The binder covers a largely helical surface of a TIGR02444 family protein from Vibrio, where leucines and aromatic side chains form a hydrophobic patch edged by polar and charged residues.

Target sequence: MQNNYHGNVNLLLLLRWLDEQQVIFQEQDWHLVQGCLGRSETLLHSYRELRRHLKAQVNDALYREALQFELQLEKQQQSDLVDCVNSLKLVKNDGEPLTLRYCRQLGGEHLQQAFSIPVPNIQYP

Starting sequence of the 68-residue minibinder: AESSQEKIKALLKALLSIFLQPFRRPPRRRKRRKKKKGEASSSIEEAFDKQMEDEFRRIVAAILEILS

Predicted starting complex, target first:
Amino acid sequence: MQNNYHGNVNLLLLLRWLDEQQVIFQEQDWHLVQGCLGRSETLLHSYRELRRHLKAQVNDALYREALQFELQLEKQQQSDLVDCVNSLKLVKNDGEPLTLRYCRQLGGEHLQQAFSIPVPNIQYP
Amino acid sequence: AESSQEKIKALLKALLSIFLQPFRRPPRRRKRRKKKKGEASSSIEEAFDKQMEDEFRRIVAAILEILS
């Protein structure tokens, strides 16, 4: 049940960390951050679907290898996001938290892209 | 009506296509004050993408062997 609104957990965690540091990147840089997610998020989404289908079709050892590779992809995405944000100009955040801004963005994108009714259960640890 | 194996094969083809493109993170912004190290940073990134691709190809081969 990950990302019913297509939110990204790695990005949300990074944004929470930035909120804890009380820094923000500029509004125009959001598209750069989303671009840094772009292909890796598509890759991870497709890979997770593959891994779920594999569970019943392959032995335990291969399934565990597939899970380990998934973890490597997640680590790569985290690294990409960190590098992406570190390349941006960060300033003191005197306003709305980045996490709240991101959640509103997901809500707005969901409404704009609603072709069917997704289950609206986004879980955040 | 795709079987579970046909779905897996379709997903494998899609994922390989993603890896065969010049996959990497979106173009990194040039590091300020990067001189000679820019080449080293780029080389490390390319080596990591190659390593990831090779590992994925090994997993694909193992999957196809089991499904055959």
């Amino acid at each position: 049940m990950q990302n019913n609104y297509h939110g990204n957990v790695n990005l949300l965690l990074l944004l929470r960390w930035l909120d804890e540091q009380q820094v923000i990147f500029q509004e125009q840089d959001w598209h750069l951050v989303q671009g840094c997610l772009g292909r890796s998020e598509t890759l991870l989404h497709s890979y997770r679907e593959l891994r779920r289908h594999l569970k019943a079709q392959v032995n335990d050892a291969l399934y565990r290898e597939a899970l380990q590779f998934e973890l490597q992809l997640e680590k790569q995405q985290q690294s990409d996001l960190v590098d992406c944000v570190n390349s941006l100009k960060l300033v003191k955040n005197d306003g709305e938290p980045l996490t709240l801004r991101y959640c509103r963005q997901l809500g707005g994108e969901h409404l704009q892209q609603a072709f069917s009714i997704p289950v609206p259960n986004i879980q955040y640890p | 009506a795709e079987s579970s194996q046909e779905k897996i094969k379709a997903l494998l083809k899609a994922l390989l296509s993603i890896f065969l493109q010049p996959f990497r993170r979106p173009p990194r912004r040039r590091k300020r004050r990067k001189k000679k190290k820019g080449e080293a940073s780029s080389s490390i990134e390319e080596a990591f993408d190659k390593q990831m691709e090779d590992e994925f190809r090994r997993i694909v081969a193992a999957i196809l062997e089991i499904l055959s």

The binder's first helix lies along target L43, Y47, L50 and H53. A long, basic loop leads to its second helix, which covers target F69 and reaches L54 and L62. All structures and effects on binding described here are computed predictions, not measurements. Each mutant is made from the current lead, the best design so far, and compared with it.

## Mutant 1: L12M

Binder L12, in the first helix, rests against target L50. If L12M is made, the binder is predicted to bind worse. The mutant has no reliable modelled position on the target, so its contacts are unknown. Methionine is also hydrophobic, but its flexible, unbranched chain may fit less snugly than leucine. The starting design remains the current lead.

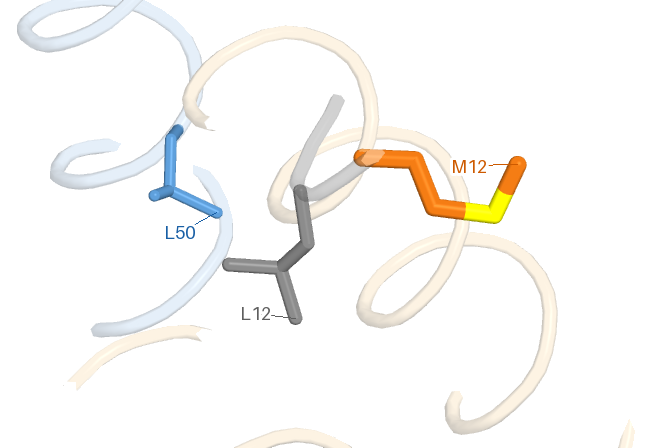
L12M is laid onto the earlier design's pose, with the old side chain in gray, the new one in orange and target L50 in blue. These views use one predicted model apiece and draw its polar contacts as dashes; some don't hold up in repeat predictions, and the text doesn't count them.

## Mutant 2: L15E/Q21A

In the first helix, binder L15 sits among target S46, Y47 and L50, while binder Q21 has no consistent partner. This pair probably binds more loosely than the current lead, according to the prediction, and is dropped. No dependable arrangement of the complex emerges. Burying a charged glutamate in a hydrophobic site is the likely cost, though the two mutations are not tested separately.

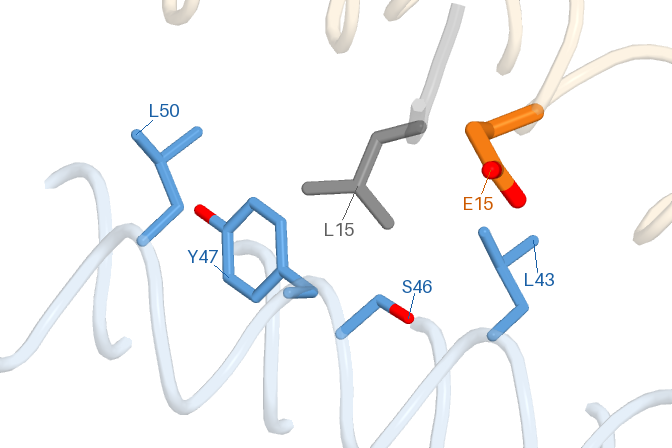
L15E is shown with target L43, S46, Y47 and L50.

## Mutant 3: Q5L/I8V/I18L/F23K

Along the binder's first helix, Q5 grazes target Q57, I8 nestles among target L50, H53, L54 and Q57, and both I18 and F23 meet target L43. For this combination, the computed binding verdict is unfavorable, and it is set aside. The binder's placement becomes uncertain. Altering several hydrophobic contacts at once may loosen the helix's hold, but no single mutation can be blamed.

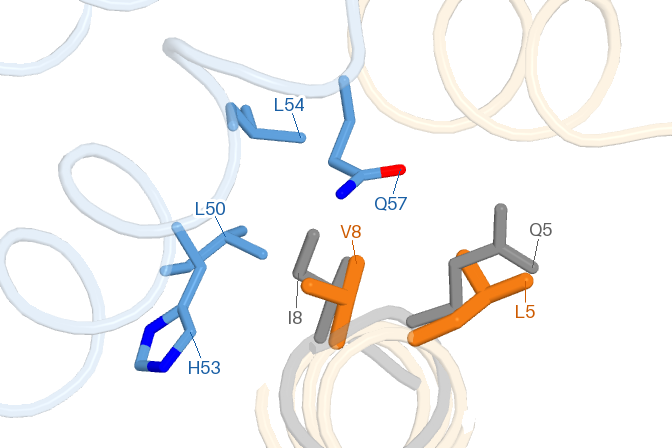
I8V and Q5L are shown with target L50, H53, L54 and Q57.

## Mutant 4: I8L

Here binder I8, the partner of target L50, H53, L54 and Q57, changes alone. The I8L mutant shows reduced predicted binding and cannot be placed with confidence. Leucine and isoleucine are the same size but branch at different carbons, which suggests that this site is sensitive to shape. I8 stays.

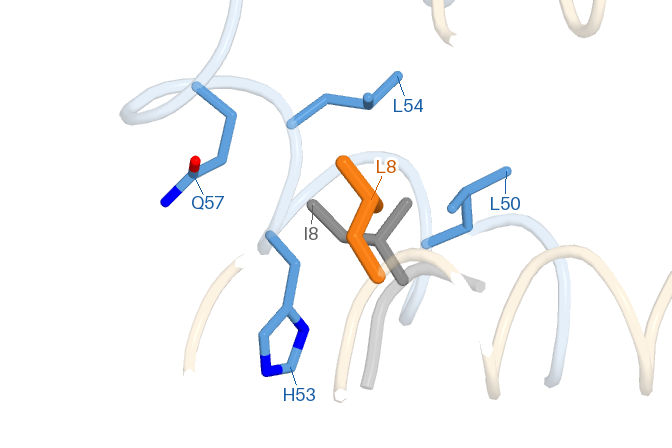
I8L appears among target L50, H53, L54 and Q57.

## Mutant 5: I66A

Binder I66, near the end of the second helix, leans on V58 in a target loop. As modelled, I66A is a gain for binding. The alanine only brushes target V58 and L62, so new contacts do not explain the result. Perhaps less bulk at this edge lets the rest of the helix settle more comfortably. This mutant becomes the current lead.

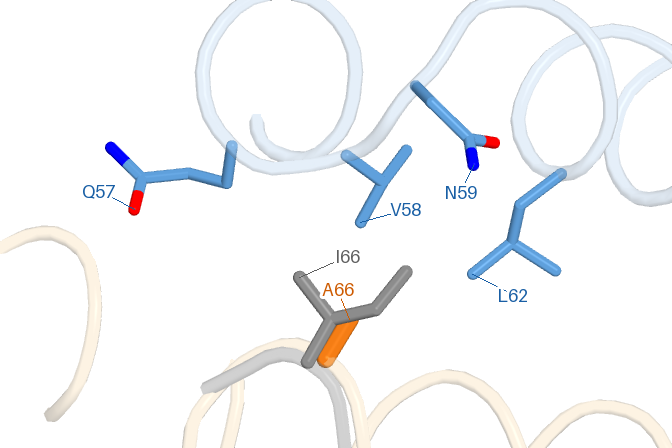
I66A is shown with target Q57, V58, N59 and L62.

## Mutant 6: F23L

In the current lead, binder F23, late in the first helix, lies against target R39. Following F23L, predicted binding is about the same. Leucine keeps the contact with R39, so an aromatic ring seems unnecessary for it. With no clear gain, the mutation is not carried forward.

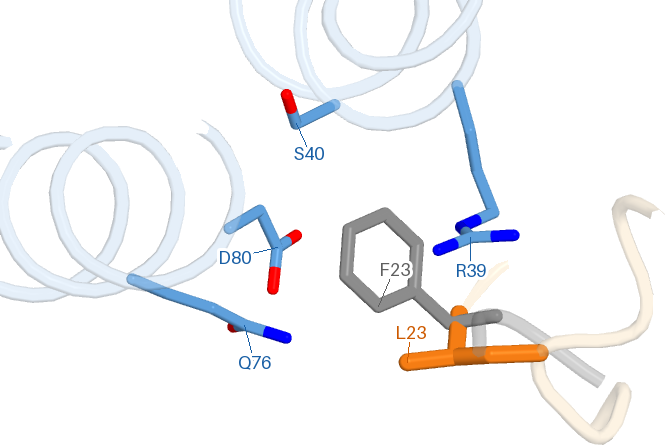
F23L is shown with target R39, S40, Q76 and D80.

## Mutant 7: I63Y

Binder I63, in the second helix, contacts target L54. If I63Y is made, the binder is expected to bind far worse. No well-defined complex is predicted. A plausible reading is that tyrosine's large ring and polar hydroxyl cannot fit a space suited to a compact aliphatic side chain. I63 is kept.

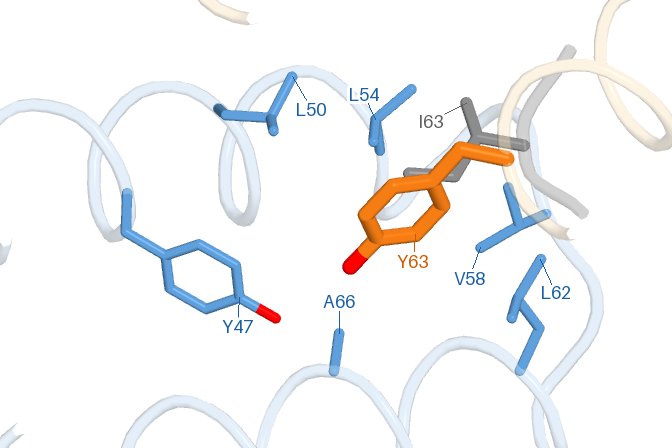
I63Y appears with target Y47, L50, L54, V58, L62 and A66.

## Mutant 8: P22Y

Binder P22, toward the end of the first helix, makes no lasting contact with the target. The prediction flags P22Y as probably tighter than the current lead.

The tyrosine lies against target R39, S40 and L43 and forms a hydrogen bond with target D80. Elsewhere, binder L11 gains target H53 and binder I18 gains target T42, while binder F56 loses target Y47. Tyrosine probably suits this border because its ring covers nonpolar surface while its hydroxyl can reach a polar partner. Removing proline may also steady the helix. P22Y joins I66A in the current lead.

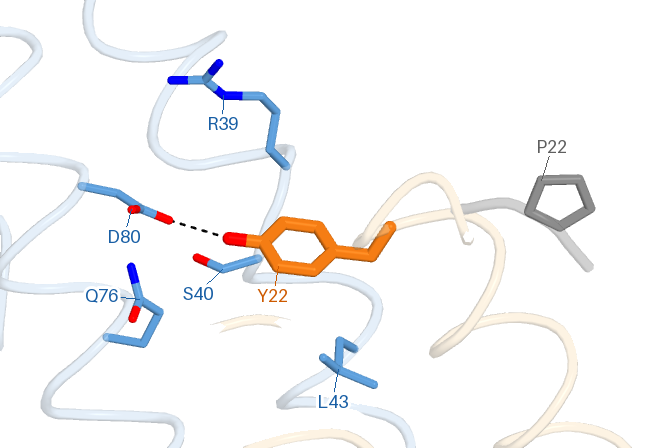
P22Y is shown with target R39, S40, L43, Q76 and D80, with the old binder laid onto the new pose.

## Mutant 9: E55F

Binder E55, in the second helix, rests on target F69. For E55F, the computed binding verdict is strongly unfavorable, and the binder has no trustworthy placement. Pairing aromatic rings can help, but binder F19, M52, F56 and I59 already surround target F69 in the starting design. Another ring may crowd them, whereas glutamate can turn its charged tip toward water. E55 stays.

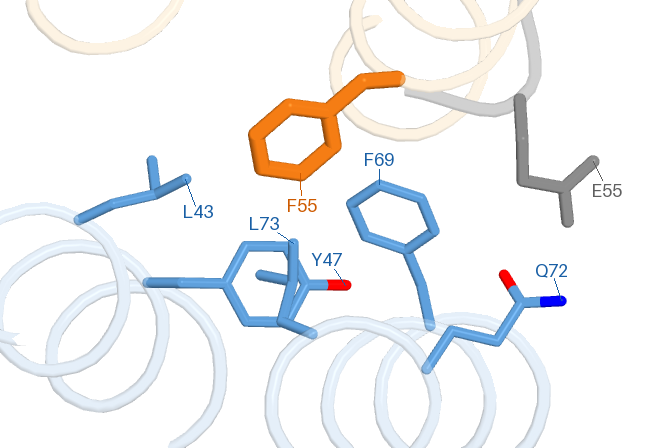
E55F is laid onto the earlier design's pose, beside target L43, Y47, F69, Q72 and L73.

## Mutant 10: L12F

Binder L12, still against target L50, is now exchanged for an aromatic residue. The L12F mutant shows greatly reduced predicted binding and is discarded. Its contacts cannot be read reliably. Since methionine also fares worse here, the position appears to need leucine's size and shape as well as its hydrophobicity.

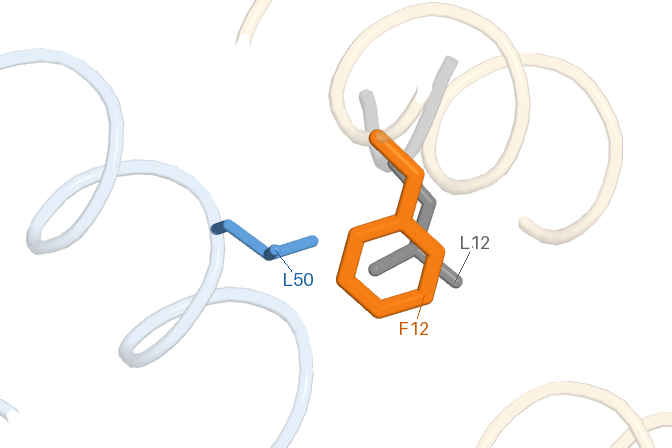
L12F is shown beside target L50.

## Mutant 11: L15V/P26R

Binder L15 touches target S46, Y47 and L50, while P26, in the binder's loop, has no stable contact in the current lead. As modelled, L15V/P26R is a gain for binding.

Valine keeps leucine's partners, and the arginine lightly touches target Q76 and D80. In the second helix, binder F56 regains target Y47, while binder F48 and M52 lose target Q76 and L73, respectively. Unlike the earlier glutamate, valine keeps position 15 nonpolar, and arginine may add attraction to the acidic D80. Either could be responsible, and both enter the current lead.

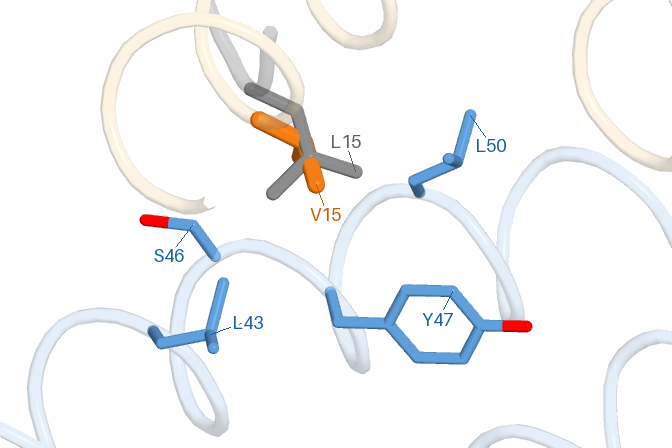
L15V appears with target L43, S46, Y47 and L50.

## Mutant 12: R29K

Binder R29, in the loop, just reaches target D83. Following R29K, computed binding is essentially unaltered. Lysine retains the positive charge but has no regular target partner, suggesting that the glancing contact contributes little in this design. R29 is retained.

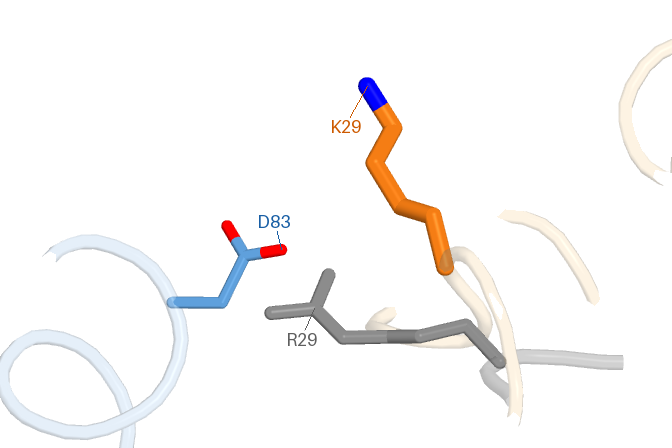
R29K is shown with target D83.

## Mutant 13: L12P/F23I/R26Q/R58N

Binder L12 contacts target L50, and binder F23 now meets target Q76. Binder R26 skims target Q76 and D80, while R58, in the second helix, forms a salt bridge with target E65. If these mutations are made, the binder is predicted to bind far worse.

No convincing bound arrangement is found. Proline lacks the backbone hydrogen that a helix needs and may disrupt the first helix at position 12, while asparagine cannot preserve the salt bridge. The individual effects are unresolved, and none of the mutations is kept.

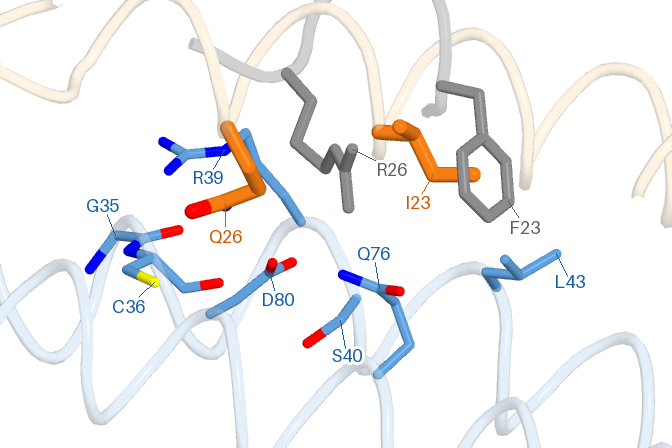
R26Q and F23I are laid onto the earlier design's pose, with target residues including R39, L43, Q76 and D80.

## Mutant 14: Q5H

Binder Q5, early in the first helix, makes only faint contact with target Q57. In predicted binding, Q5H is probably indistinguishable from the current lead. Histidine forms a hydrogen bond with Q57, but at the rim of an interface such a bond may merely replace one with water. The mutation is not adopted.

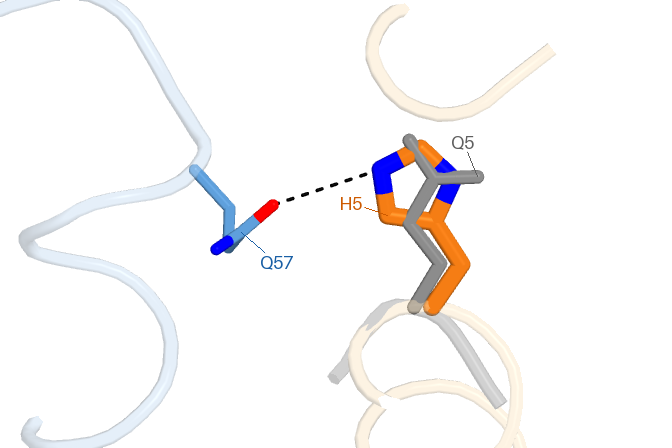
Q5H is shown beside target Q57.

## Mutant 15: Q5K/A14K/R25D/I59L

In the binder's first helix, Q5 grazes target Q57, while A14 and R25 have no steady partners. In its second helix, I59 contacts target F69. For this set, the computed binding verdict is favorable.

Binder L59 keeps target F69 and also reaches Y47, E65 and A66. Binder K14 brushes target E49, and binder K5 and D25 make no persistent contacts. Leucine's broader packing is the most visible explanation, but the charge changes may also matter, and no mutant separates them. All four mutations pass into the current lead.

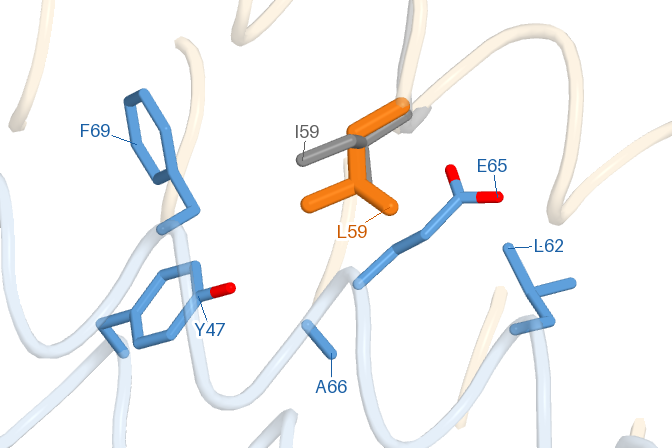
I59L appears with target Y47, L62, E65, A66 and F69.

## Mutant 16: K7E

Binder K7, in the first helix, lies against target H53. The K7E mutant shows roughly unchanged predicted binding. Glutamate preserves that packing and adds a hydrogen bond to H53. The position seems to tolerate either charge, perhaps because it is partly exposed to water. K7 stays.

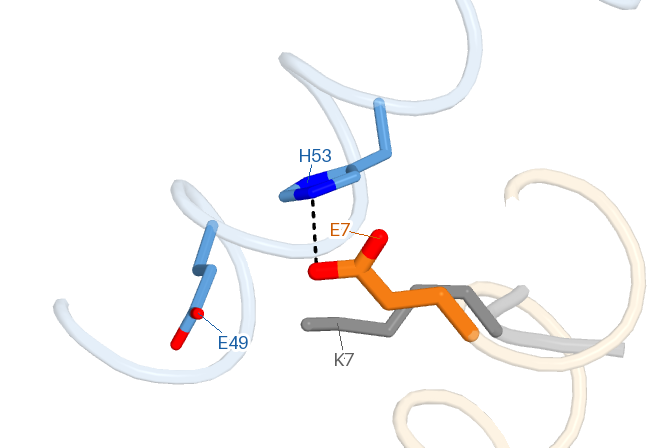
K7E is shown with target E49 and H53.

## Mutant 17: K14Y

Binder K14, in the first helix, has a marginal contact with target E49. As modelled, K14Y makes little difference to binding. Tyrosine settles against target S46, a small polar residue that probably offers the ring little hydrophobic surface to bury. The current lead is unchanged.

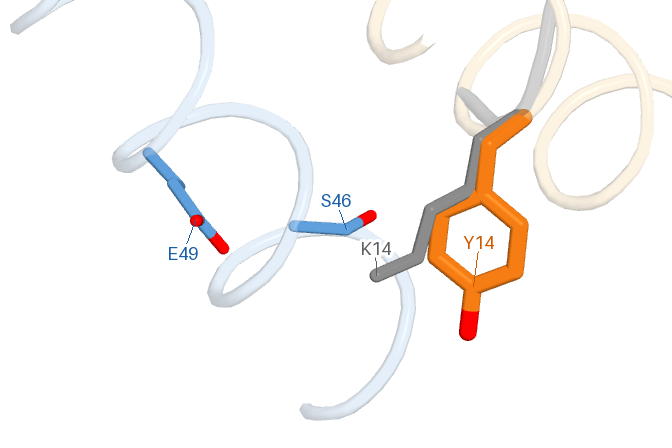
K14Y is shown with target S46 and E49.

## The resulting design

The best design overall is mutant 15, which carries Q5K/A14K/L15V/P22Y/R25D/P26R/I59L/I66A relative to the start. It is predicted to bind far better than the starting design, and its interface is modelled with confidence.

Final sequence: AESSKEKIKALLKKVLSIFLQYFRDRPRRRKRRKKKKGEASSSIEEAFDKQMEDEFRRLVAAILEALS

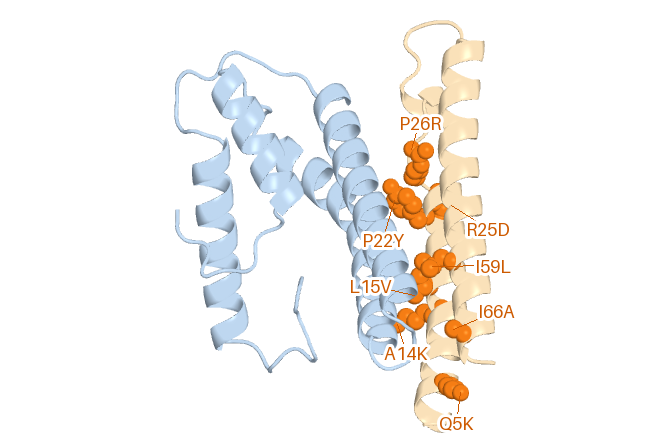
The whole final complex shows the target in pale blue and the binder in pale orange, with side chains that differ from the start as orange spheres.

## What this target wants from a binder

The predictions favor closely fitted aliphatic side chains over target L50 and L54: isoleucine at binder positions 8 and 63, leucine at 12, and a nonpolar residue such as valine at 15. Binder L11, I18 and F19 complete the first helix's hydrophobic face, which runs to target L43. On the second helix, binder M52, E55, F56 and L59 gather around target F69, although the support for L59, as for V15, comes from combined mutations.

At the ends of the interface, the predictions favor tyrosine at binder position 22, spanning target L43 and D80, and a small alanine at position 66. Binder positions 5, 7, 14, 23 and 29 each tolerate the single substitution tried, and an extra hydrogen bond at 5 or 7 brings no clear computed benefit.

The changes to avoid are aromatic bulk at binder positions 12, 55 and 63, and probably a charge at 15 or a proline at 12. Even the conservative I8L and L12M weaken predicted binding, so a residue in this core appears to need a matching shape as well as a nonpolar surface.